# Recognizing an exposed strand and its flanking surfaces on pteridine reductase

A protein surface that mixes exposed backbone, nonpolar patches and scattered charges poses several chemical problems at once. A partner must supply hydrogen bonds to replace displaced water, fit the nonpolar contours, and avoid stranding a charge between them. Such a site on pteridine reductase from Gammaproteobacteria was the target of an 83-residue minibinder. The structures and outcomes described here are computational predictions, not measurements, and only experiments could confirm them.

Target sequence: MLVNNASAFYPTPIKEATQNDWDELFNSNVRAAYFLCQKLADELIKNEGAIINIVDTHADNPLSNHSIYNMAKAALKTMTKSLAKDLGPTVRVNGISPGAILWPTPLENEDGPEVMQARERIMKGIPLNRLGDPEDIAAMTYFLAIEASYVTGQVIKVDGGRSLN

Starting binder: MSEKEIRRWYRRQKFLIGVAIVYPLLKHGVKNIVVHFVIPDDDDDDDDDSYEVMTFDKKSFKKFKEDHKELLKKYGVNAILND

Here is the predicted structure of the unmutated complex.
């Protein structure tokens, strides 16, 4: 079984983005995942394995000033669908788009009314009214990899409903 | 947050997700779990040496948890450490 989880993430405002930013964000989010799938394809077919790609809701709902990252995650989403066609019937290929899992560092380590207000604004944008946990991502990974035998080529949002904005 | 702070925050998130994914699969009996992993560096801004392809079974994941015990404690993942 293969999990493509490694990813770089940082802002690339249109006026400041460099070709090196393009290479780093595409290499870490797309290129590495593609060539790992290629390298392991025969082993995955032989063992009837599964592939899970960790995508992002921003593949569909772009984050401001992150256009290179957004495009890379959109490409990873398309790669998930494409390789599901190419590696079927033996290997299923699916993805997960996580929502908010960790508080940004300033909101995690600080107290006070401004921090609490910022936390409340974030949670208000999440219908389930909490951040997710890494275990929420793990549960969907397990389901898609082990139990979901008629599911391939799907990217499932695990975001507490945040992306319904 | 600065770009360096955003990168560190995100690497921490990817590390925790990667660890959490492996555990239920091993308990189910999956024997070879290949993960493209991110391991945060505590020391410096030595960006990017932390992208590793790791293959897990129960033995190698137990060793991985021991090798990264300090990092797992720092992020509050004690339940995974005790298994």
């Amino acid at each position: 079984m293969l999990v493509n989880n490694a990813s770089a993430f940082y802002p690339t405002p249109i006026k400041e983005a460099t070709q090196n930013d393009w290479d780093e964000l595409f290499n870490s989010n797309v290129r590495a995942a593609y060539f790992l799938c290629q390298k392991l394809a025969d082993e995955l077919i032989k063992n009837e394995g599964a592939i899970i790609n960790i995508v992002d809701t921003h593949a569909d709902n772009p984050l401001s000033n992150h256009s290179i990252y957004n495009m890379a995650k959109a490409a990873l989403k398309t790669m998930t669908k494409s390789l599901a066609k190419d590696l079927g019937p033996t290997v299923r290929v699916n993805g997960i788009s996580p929502g908010a899992i960790l508080w940004p560092t300033p909101l995690e380590n600080e107290d006070g009314p401004e921090v609490m207000q910022a936390r409340e604004r974030i949670m208000k944008g999440i219908p389930l009214n909490r951040l997710g946990d890494p275990e929420d991502i793990a549960a969907m990974t397990y389901f898609l990899a082990i139990e979901a035998s008629y599911v391939t080529g799907q990217v499932i949002k695990v975001d507490g409903g945040r992306s319904l904005n | 947050m600065s770009e360096k702070e955003i990168r560190r925050w995100y690497r921490r998130q990817k590390f925790l997700i990667g660890v959490a994914i492996v555990y239920p699969l091993l308990k189910h009996g999956v024997k070879n779990i290949v993960v493209h992993f991110v391991i945060p560096d505590d020391d410096d801004d030595d960006d990017d040496d932390s992208y590793e392809v790791m293959t897990f079974d129960k033995k190698s994941f137990k060793k991985f948890k021991e090798d990264h015990k300090e990092l797992l404690k720092k992020y509050g993942v004690n339940a995974i450490l005790n298994d």

The binder's first strand paired with the target backbone around M1, V3 and A6. Its first helix ran from the target's loops at S7–P11 and I101–P104 to the helical surface at P134–I146. Each candidate was compared with the template, the best design up to that point. Substitutions always refer to the binder.

## E3N+Y10H+L16F

This candidate ranked about level with the starting design. All three substitutions lay in the first helix. Binder Y10 had hydrogen-bonded to target S7 and Y69. Histidine gave up Y69 but bonded to both the side chain and backbone of S7, and still lay against target A8 and F9. Binder N3 lost the glutamate's contact with target Y10, while F16 touched target L102 and P134 as leucine had. The starting design remained the template.

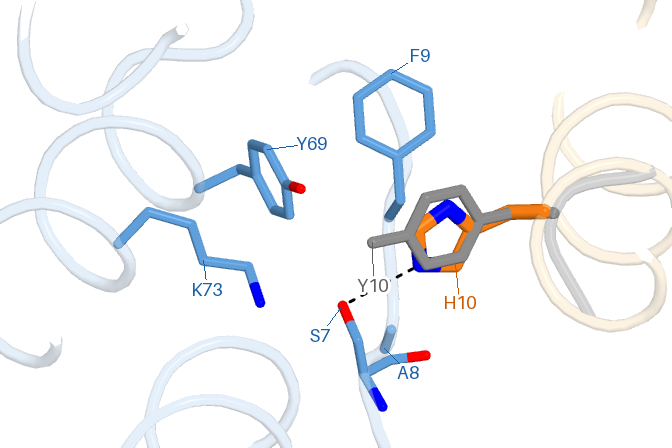
Y10H near target S7, A8, F9, Y69 and K73, with the old side chain gray, the new one orange and target residues blue. In every panel, a dashed line is a polar contact in that particular model; the text goes by what most predictions agree on, which may be fewer bonds.

## H36N

The modelled interaction was essentially unchanged, and the substitution was not kept. In the binder's first strand, asparagine preserved the backbone pairing with target V3 and A6. It lost histidine's contact with target L36 but touched N4 and hydrogen-bonded to the backbone of N5 and A6. New polar bonds may simply have offset the lost packing.

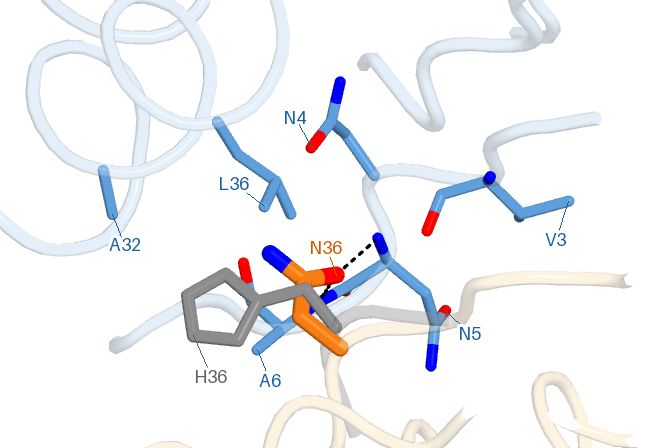
H36N beside target V3, N4, N5, A6, A32 and L36.

## R7I+D48E+Y51M

In silico, this combination matched the template without displacing it. Isoleucine at helix position 7 still rested on target Y10 but could not form arginine's salt bridge to target E24. In the second strand, the flexible M51 reached beyond target A6 to S7, A8 and S28, possibly compensating. Loop position 48 had no lasting target contact with either acid.

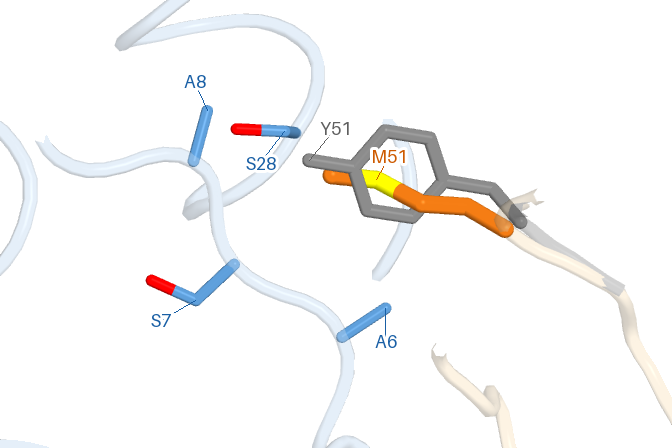
Y51M with target A6, S7, A8 and S28.

## A20I+H36L+V53W

The modelled interaction became much weaker, so the template stood. Locally, each residue gained neighbors: helix residue I20 added target I137, L36 in the first strand added N4, A32 and A33 of the target, and W53 in the second added target K39. Elsewhere, however, binder W9 lost its packing against target L102 and W103, and binder L16 left target P134. The added bulk may have shifted the helix, though no single substitution could be blamed.

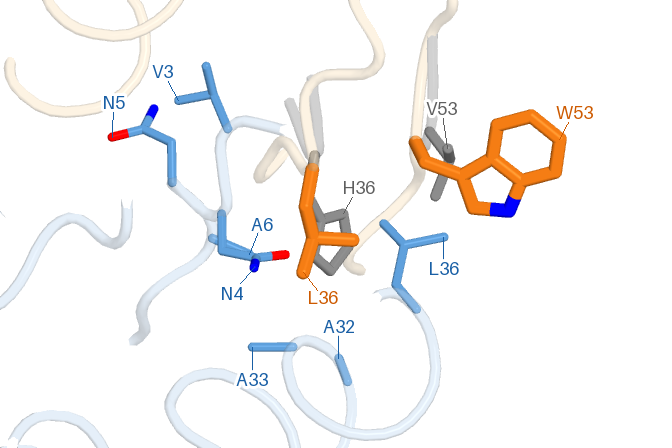
H36L and V53W with target V3, N4, N5, A6, A32, A33 and L36.

## H36N+F37L+V53I

These three strand substitutions left the ranking about where it was, and none was retained. Binder N36 again traded contact with target L36 for hydrogen bonds to the backbone of target N5 and A6. Position 37 only grazed the target as either phenylalanine or leucine. Isoleucine at 53 met target L36 just as valine had, a conservative exchange between β-branched residues suited to strands.

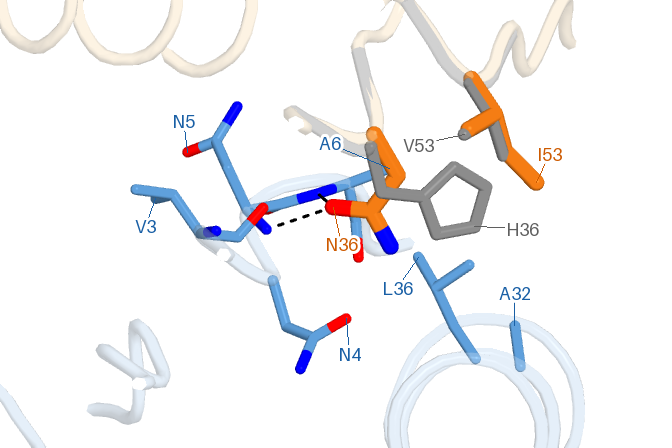
H36N and V53I near target V3, N4, N5, A6, A32 and L36.

## Y10H+I33F+D49P

This candidate outperformed the template in silico and replaced it, carrying all three substitutions forward. In the first strand, I33 had only brushed target M1, whereas phenylalanine settled against it; methionine's polarizable sulfur pairs well with aromatic rings. Binder H10 again exchanged the bond to target Y69 for one to the S7 backbone, and loop residue P49 made no steady contact. Binder V30 gained target I146, while binder H28 lost that contact and its hydrogen bond to target Y142.

Since Y10H had also appeared in a neutral candidate, F33 was a plausible source of the gain. Stiffening of the loop by proline could not be excluded.

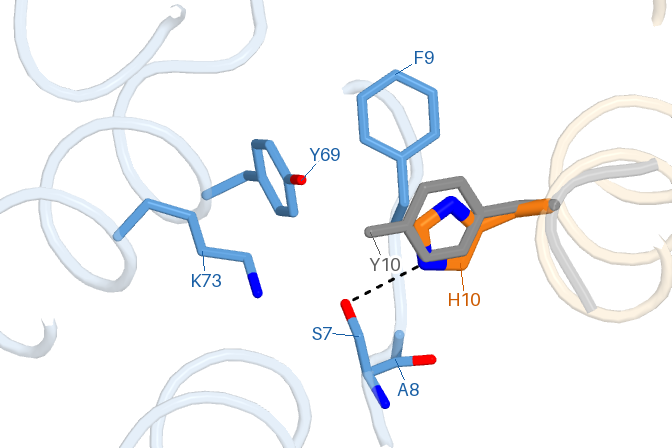
Y10H with target S7, A8, F9, Y69 and K73.

## R7K+I21V+L25Y

The candidate ranked far worse than the new template and was dropped. Along the first helix, K7 lost the salt bridge to target E24 despite keeping a positive charge, and V21 retained isoleucine's partners. Y25 extended from target M1 and I146 to Y142 and A145, and hydrogen-bonded to the T141 backbone. Meanwhile binder I17 lost target P134 and binder V30 lost I146. The larger ring may have crowded its neighbors, but its effect was not isolated.

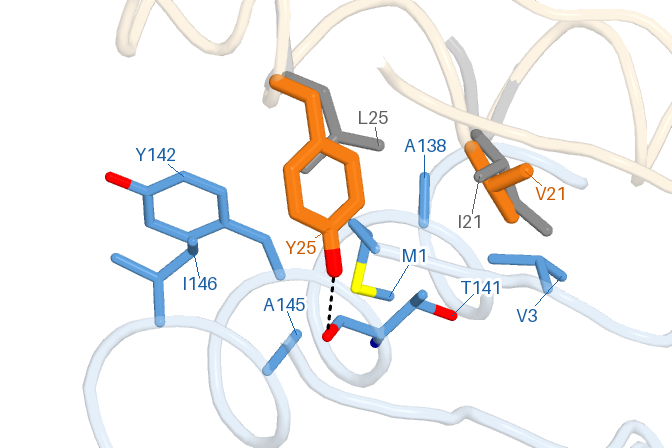
L25Y and I21V with target M1, V3, A138, T141, Y142, A145 and I146.

## L25I

Exchanging leucine for its isomer made no clear difference to the modelled interaction. Near the end of the first helix, isoleucine kept target M1 but no longer reached I146, suggesting that this particular contact was dispensable. The template kept leucine.

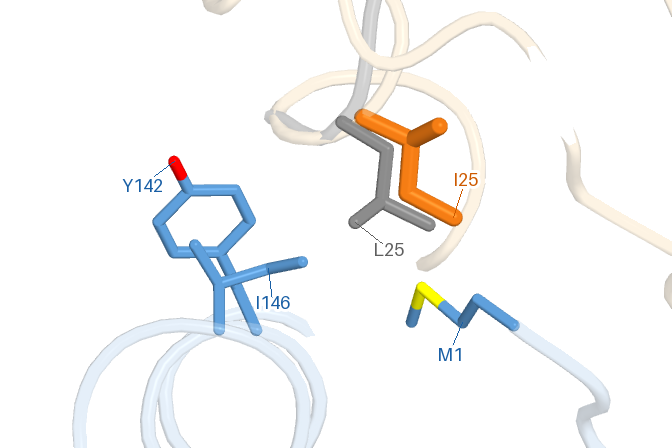
L25I beside target M1, Y142 and I146.

## R12W

The ranking held roughly steady, and tryptophan was not adopted. From the first helix, arginine had lain against target L102 and formed a salt bridge with target E108; tryptophan found no steady partner. Binder W9 lost its hydrogen bond to the target L102 backbone, while binder Q13 gained one to that of I101. The salt bridge apparently mattered little, as is common when water competes for both charges.

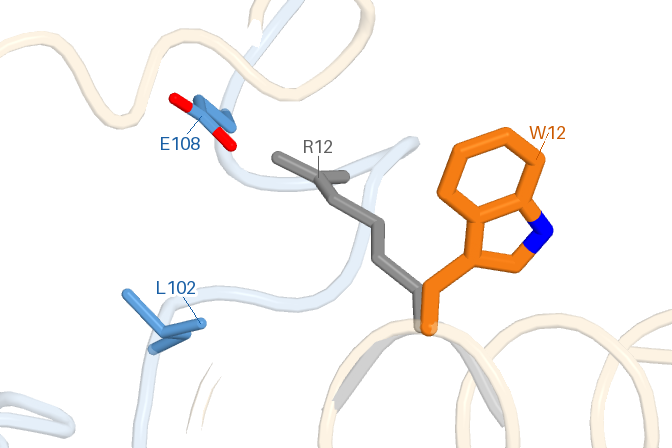
R12W near target L102 and E108.

## V35K

With this single substitution, the modelled interaction weakened sharply. Valine in the paired strand had packed against target V3, whereas lysine scarcely touched target L2 or V3. Binder L16 and I17 also lost target P134, and H28 regained its earlier contacts as V30 lost I146. Lysine probably brought a charge into a nonpolar seam while removing a branched side chain that favors strands. Valine stayed.

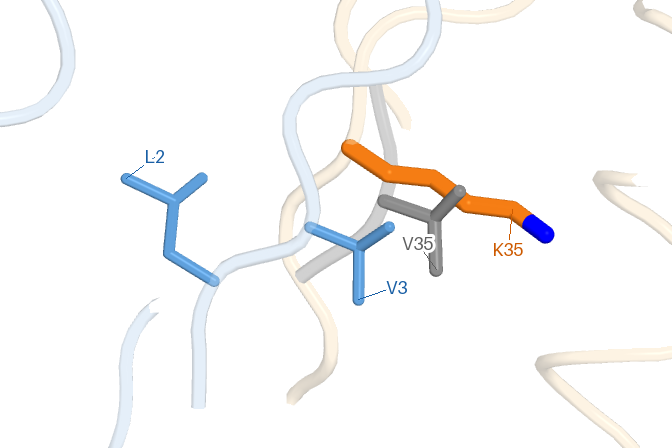
V35K next to target L2 and V3.

## I21V

Shortening this helix residue produced a near tie in silico, leaving the template in place. Valine kept target A138 and T141 but lost V3, and binder I17 lost target P134. This tolerance suggested that the large decline with R7K+I21V+L25Y arose from the other two substitutions or from the combination.

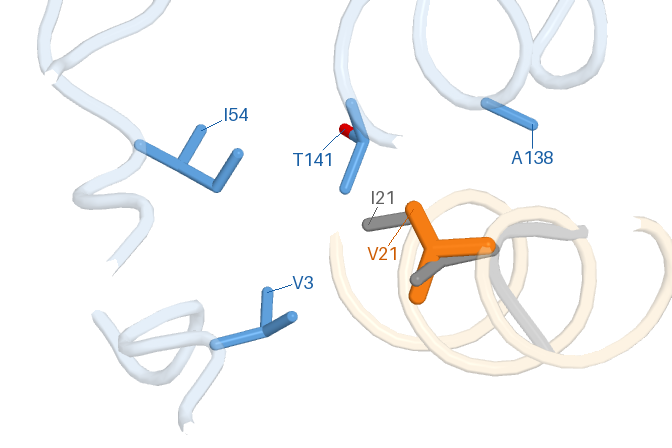
I21V with target V3, I54, A138 and T141.

## I80L

This candidate ranked neither better nor worse and was not carried forward. In the binder's third helix, isoleucine had only skimmed target E135, and leucine made no persistent contact. Little recognition seemed to depend on this peripheral position.

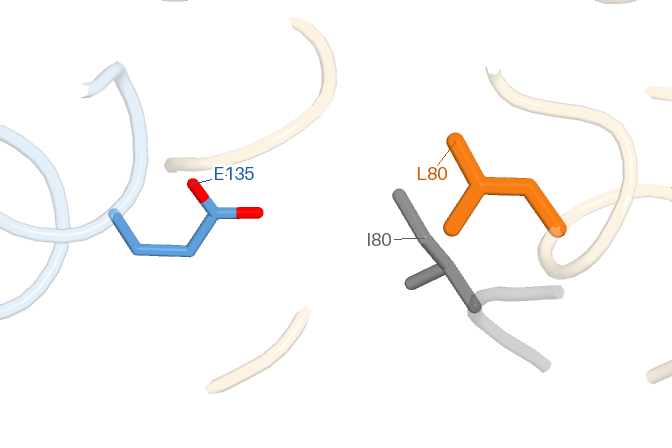
I80L near target E135.

## R7A+R12L+V53W

The combination underperformed in silico and was set aside. Replacing both helix arginines removed the salt bridges to target E24 and E108, along with their packing on target Y10 and L102. W53 touched target L36, as valine had. Nearby, binder I6, H10 and K14 lost packing against target P11, A8 and S7, respectively.

Each salt bridge had been lost in a neutral candidate, so losing both may have been the difficulty. Alternatively, W53 may have fitted poorly, since both candidates containing it ranked worse.

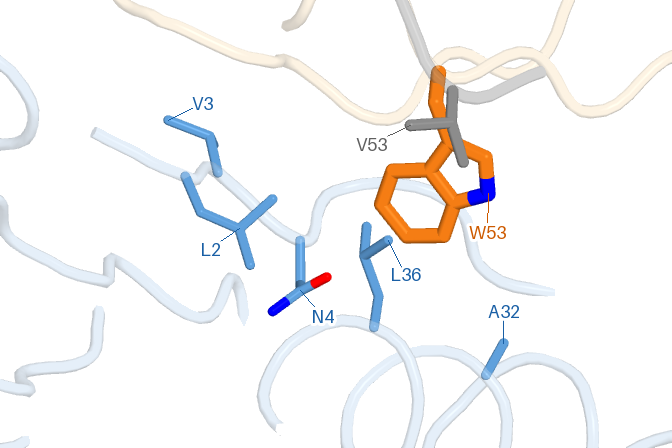
V53W with target L2, V3, N4, A32 and L36.

## Q13N+L25H+F33A

This candidate ranked far worse, and the template was retained. No reliable binding pose emerged, so new contacts could not be assigned. In the template, helix residue Q13 had touched target I101, while helix residue L25 and strand residue F33 both met target M1. Making one of that pair polar and truncating the other may have dismantled a nonpolar cluster, although the shorter N13 could also have contributed.

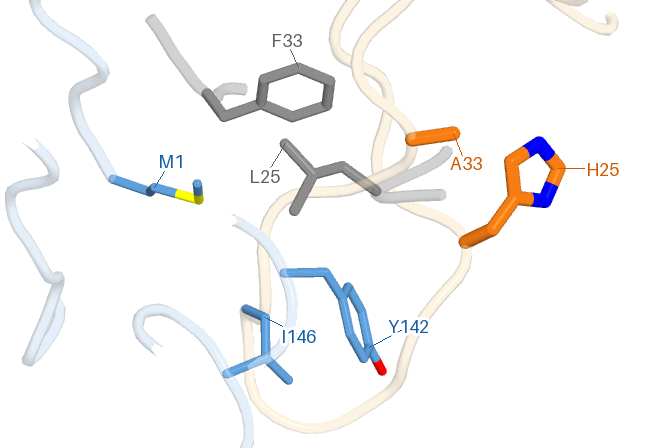
L25H and F33A, with the variant overlaid on the template's pose, near target M1, Y142 and I146.

## P24Y

The modelled interaction got stronger, and this candidate became the template. Proline in the first helix had touched target A138 and Y142. Tyrosine kept both and extended to E135 and A139, plausibly because its flat ring could cover the low surface formed by the alanines. It also restored a backbone NH, which may have steadied the helix.

Binder V30 gained target Y142, and binder H36 added a backbone hydrogen bond with target N5. Binder L16 and I17 lost target P134, so similar losses were unlikely to explain the earlier declines alone.

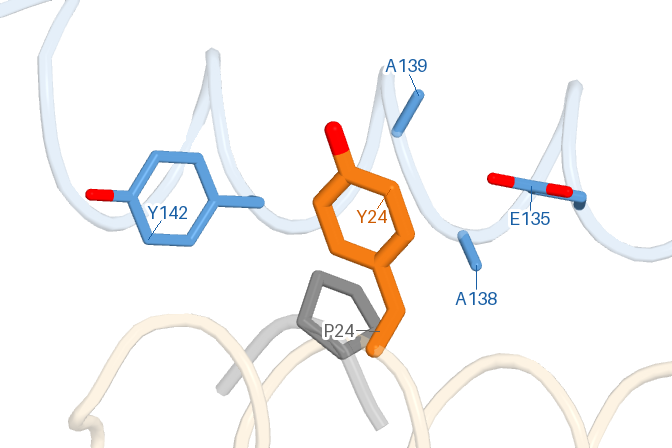
P24Y with target E135, A138, A139 and Y142.

## The resulting design

The best design carried Y10H+I33F+D49P+P24Y. It ranked far better than the start and had a confidently predicted interface.

Final binder: MSEKEIRRWHRRQKFLIGVAIVYYLLKHGVKNFVVHFVIPDDDDDDDDPSYEVMTFDKKSFKKFKEDHKELLKKYGVNAILND

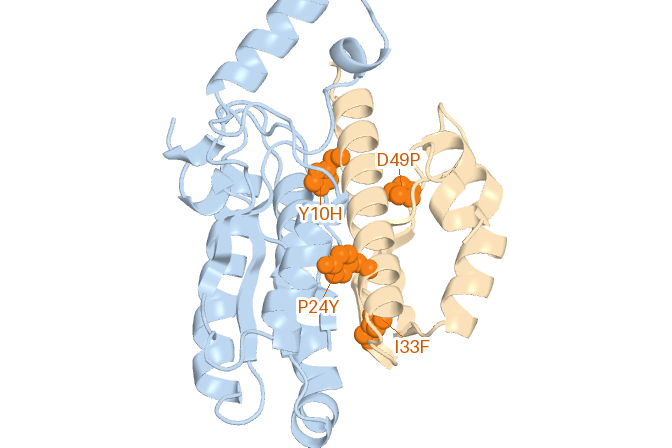
The whole final complex, with the target pale blue, the binder pale orange and side chains differing from the start as orange spheres.

## What the site asked of a binder

The predictions favored a paired strand beside a helix with well-fitted nonpolar side chains. Binder V34 and H36 supplied the backbone pairing, and position 35 preferred valine to lysine against target V3. Position 36 accepted histidine or asparagine. Around target M1, the favored arrangement was an aliphatic residue at binder position 25 with phenylalanine at 33, although the ring's contribution was never isolated.

In the helix, tyrosine at 24, covering target A138, A139 and Y142, was the only improvement traced to one substitution. Position 21 accepted isoleucine or valine, and position 10 appeared to tolerate either hydrogen-bonding ring near target S7. Binder W9 and K14 bonded to the target's loops but were never varied.

The predictions argued against charge at 35 and, less conclusively, against tryptophan at 53, polar rings at 25, or removing both arginines at 7 and 12. Extra local contacts were no guarantee of stronger predicted binding when the rest of the interface loosened.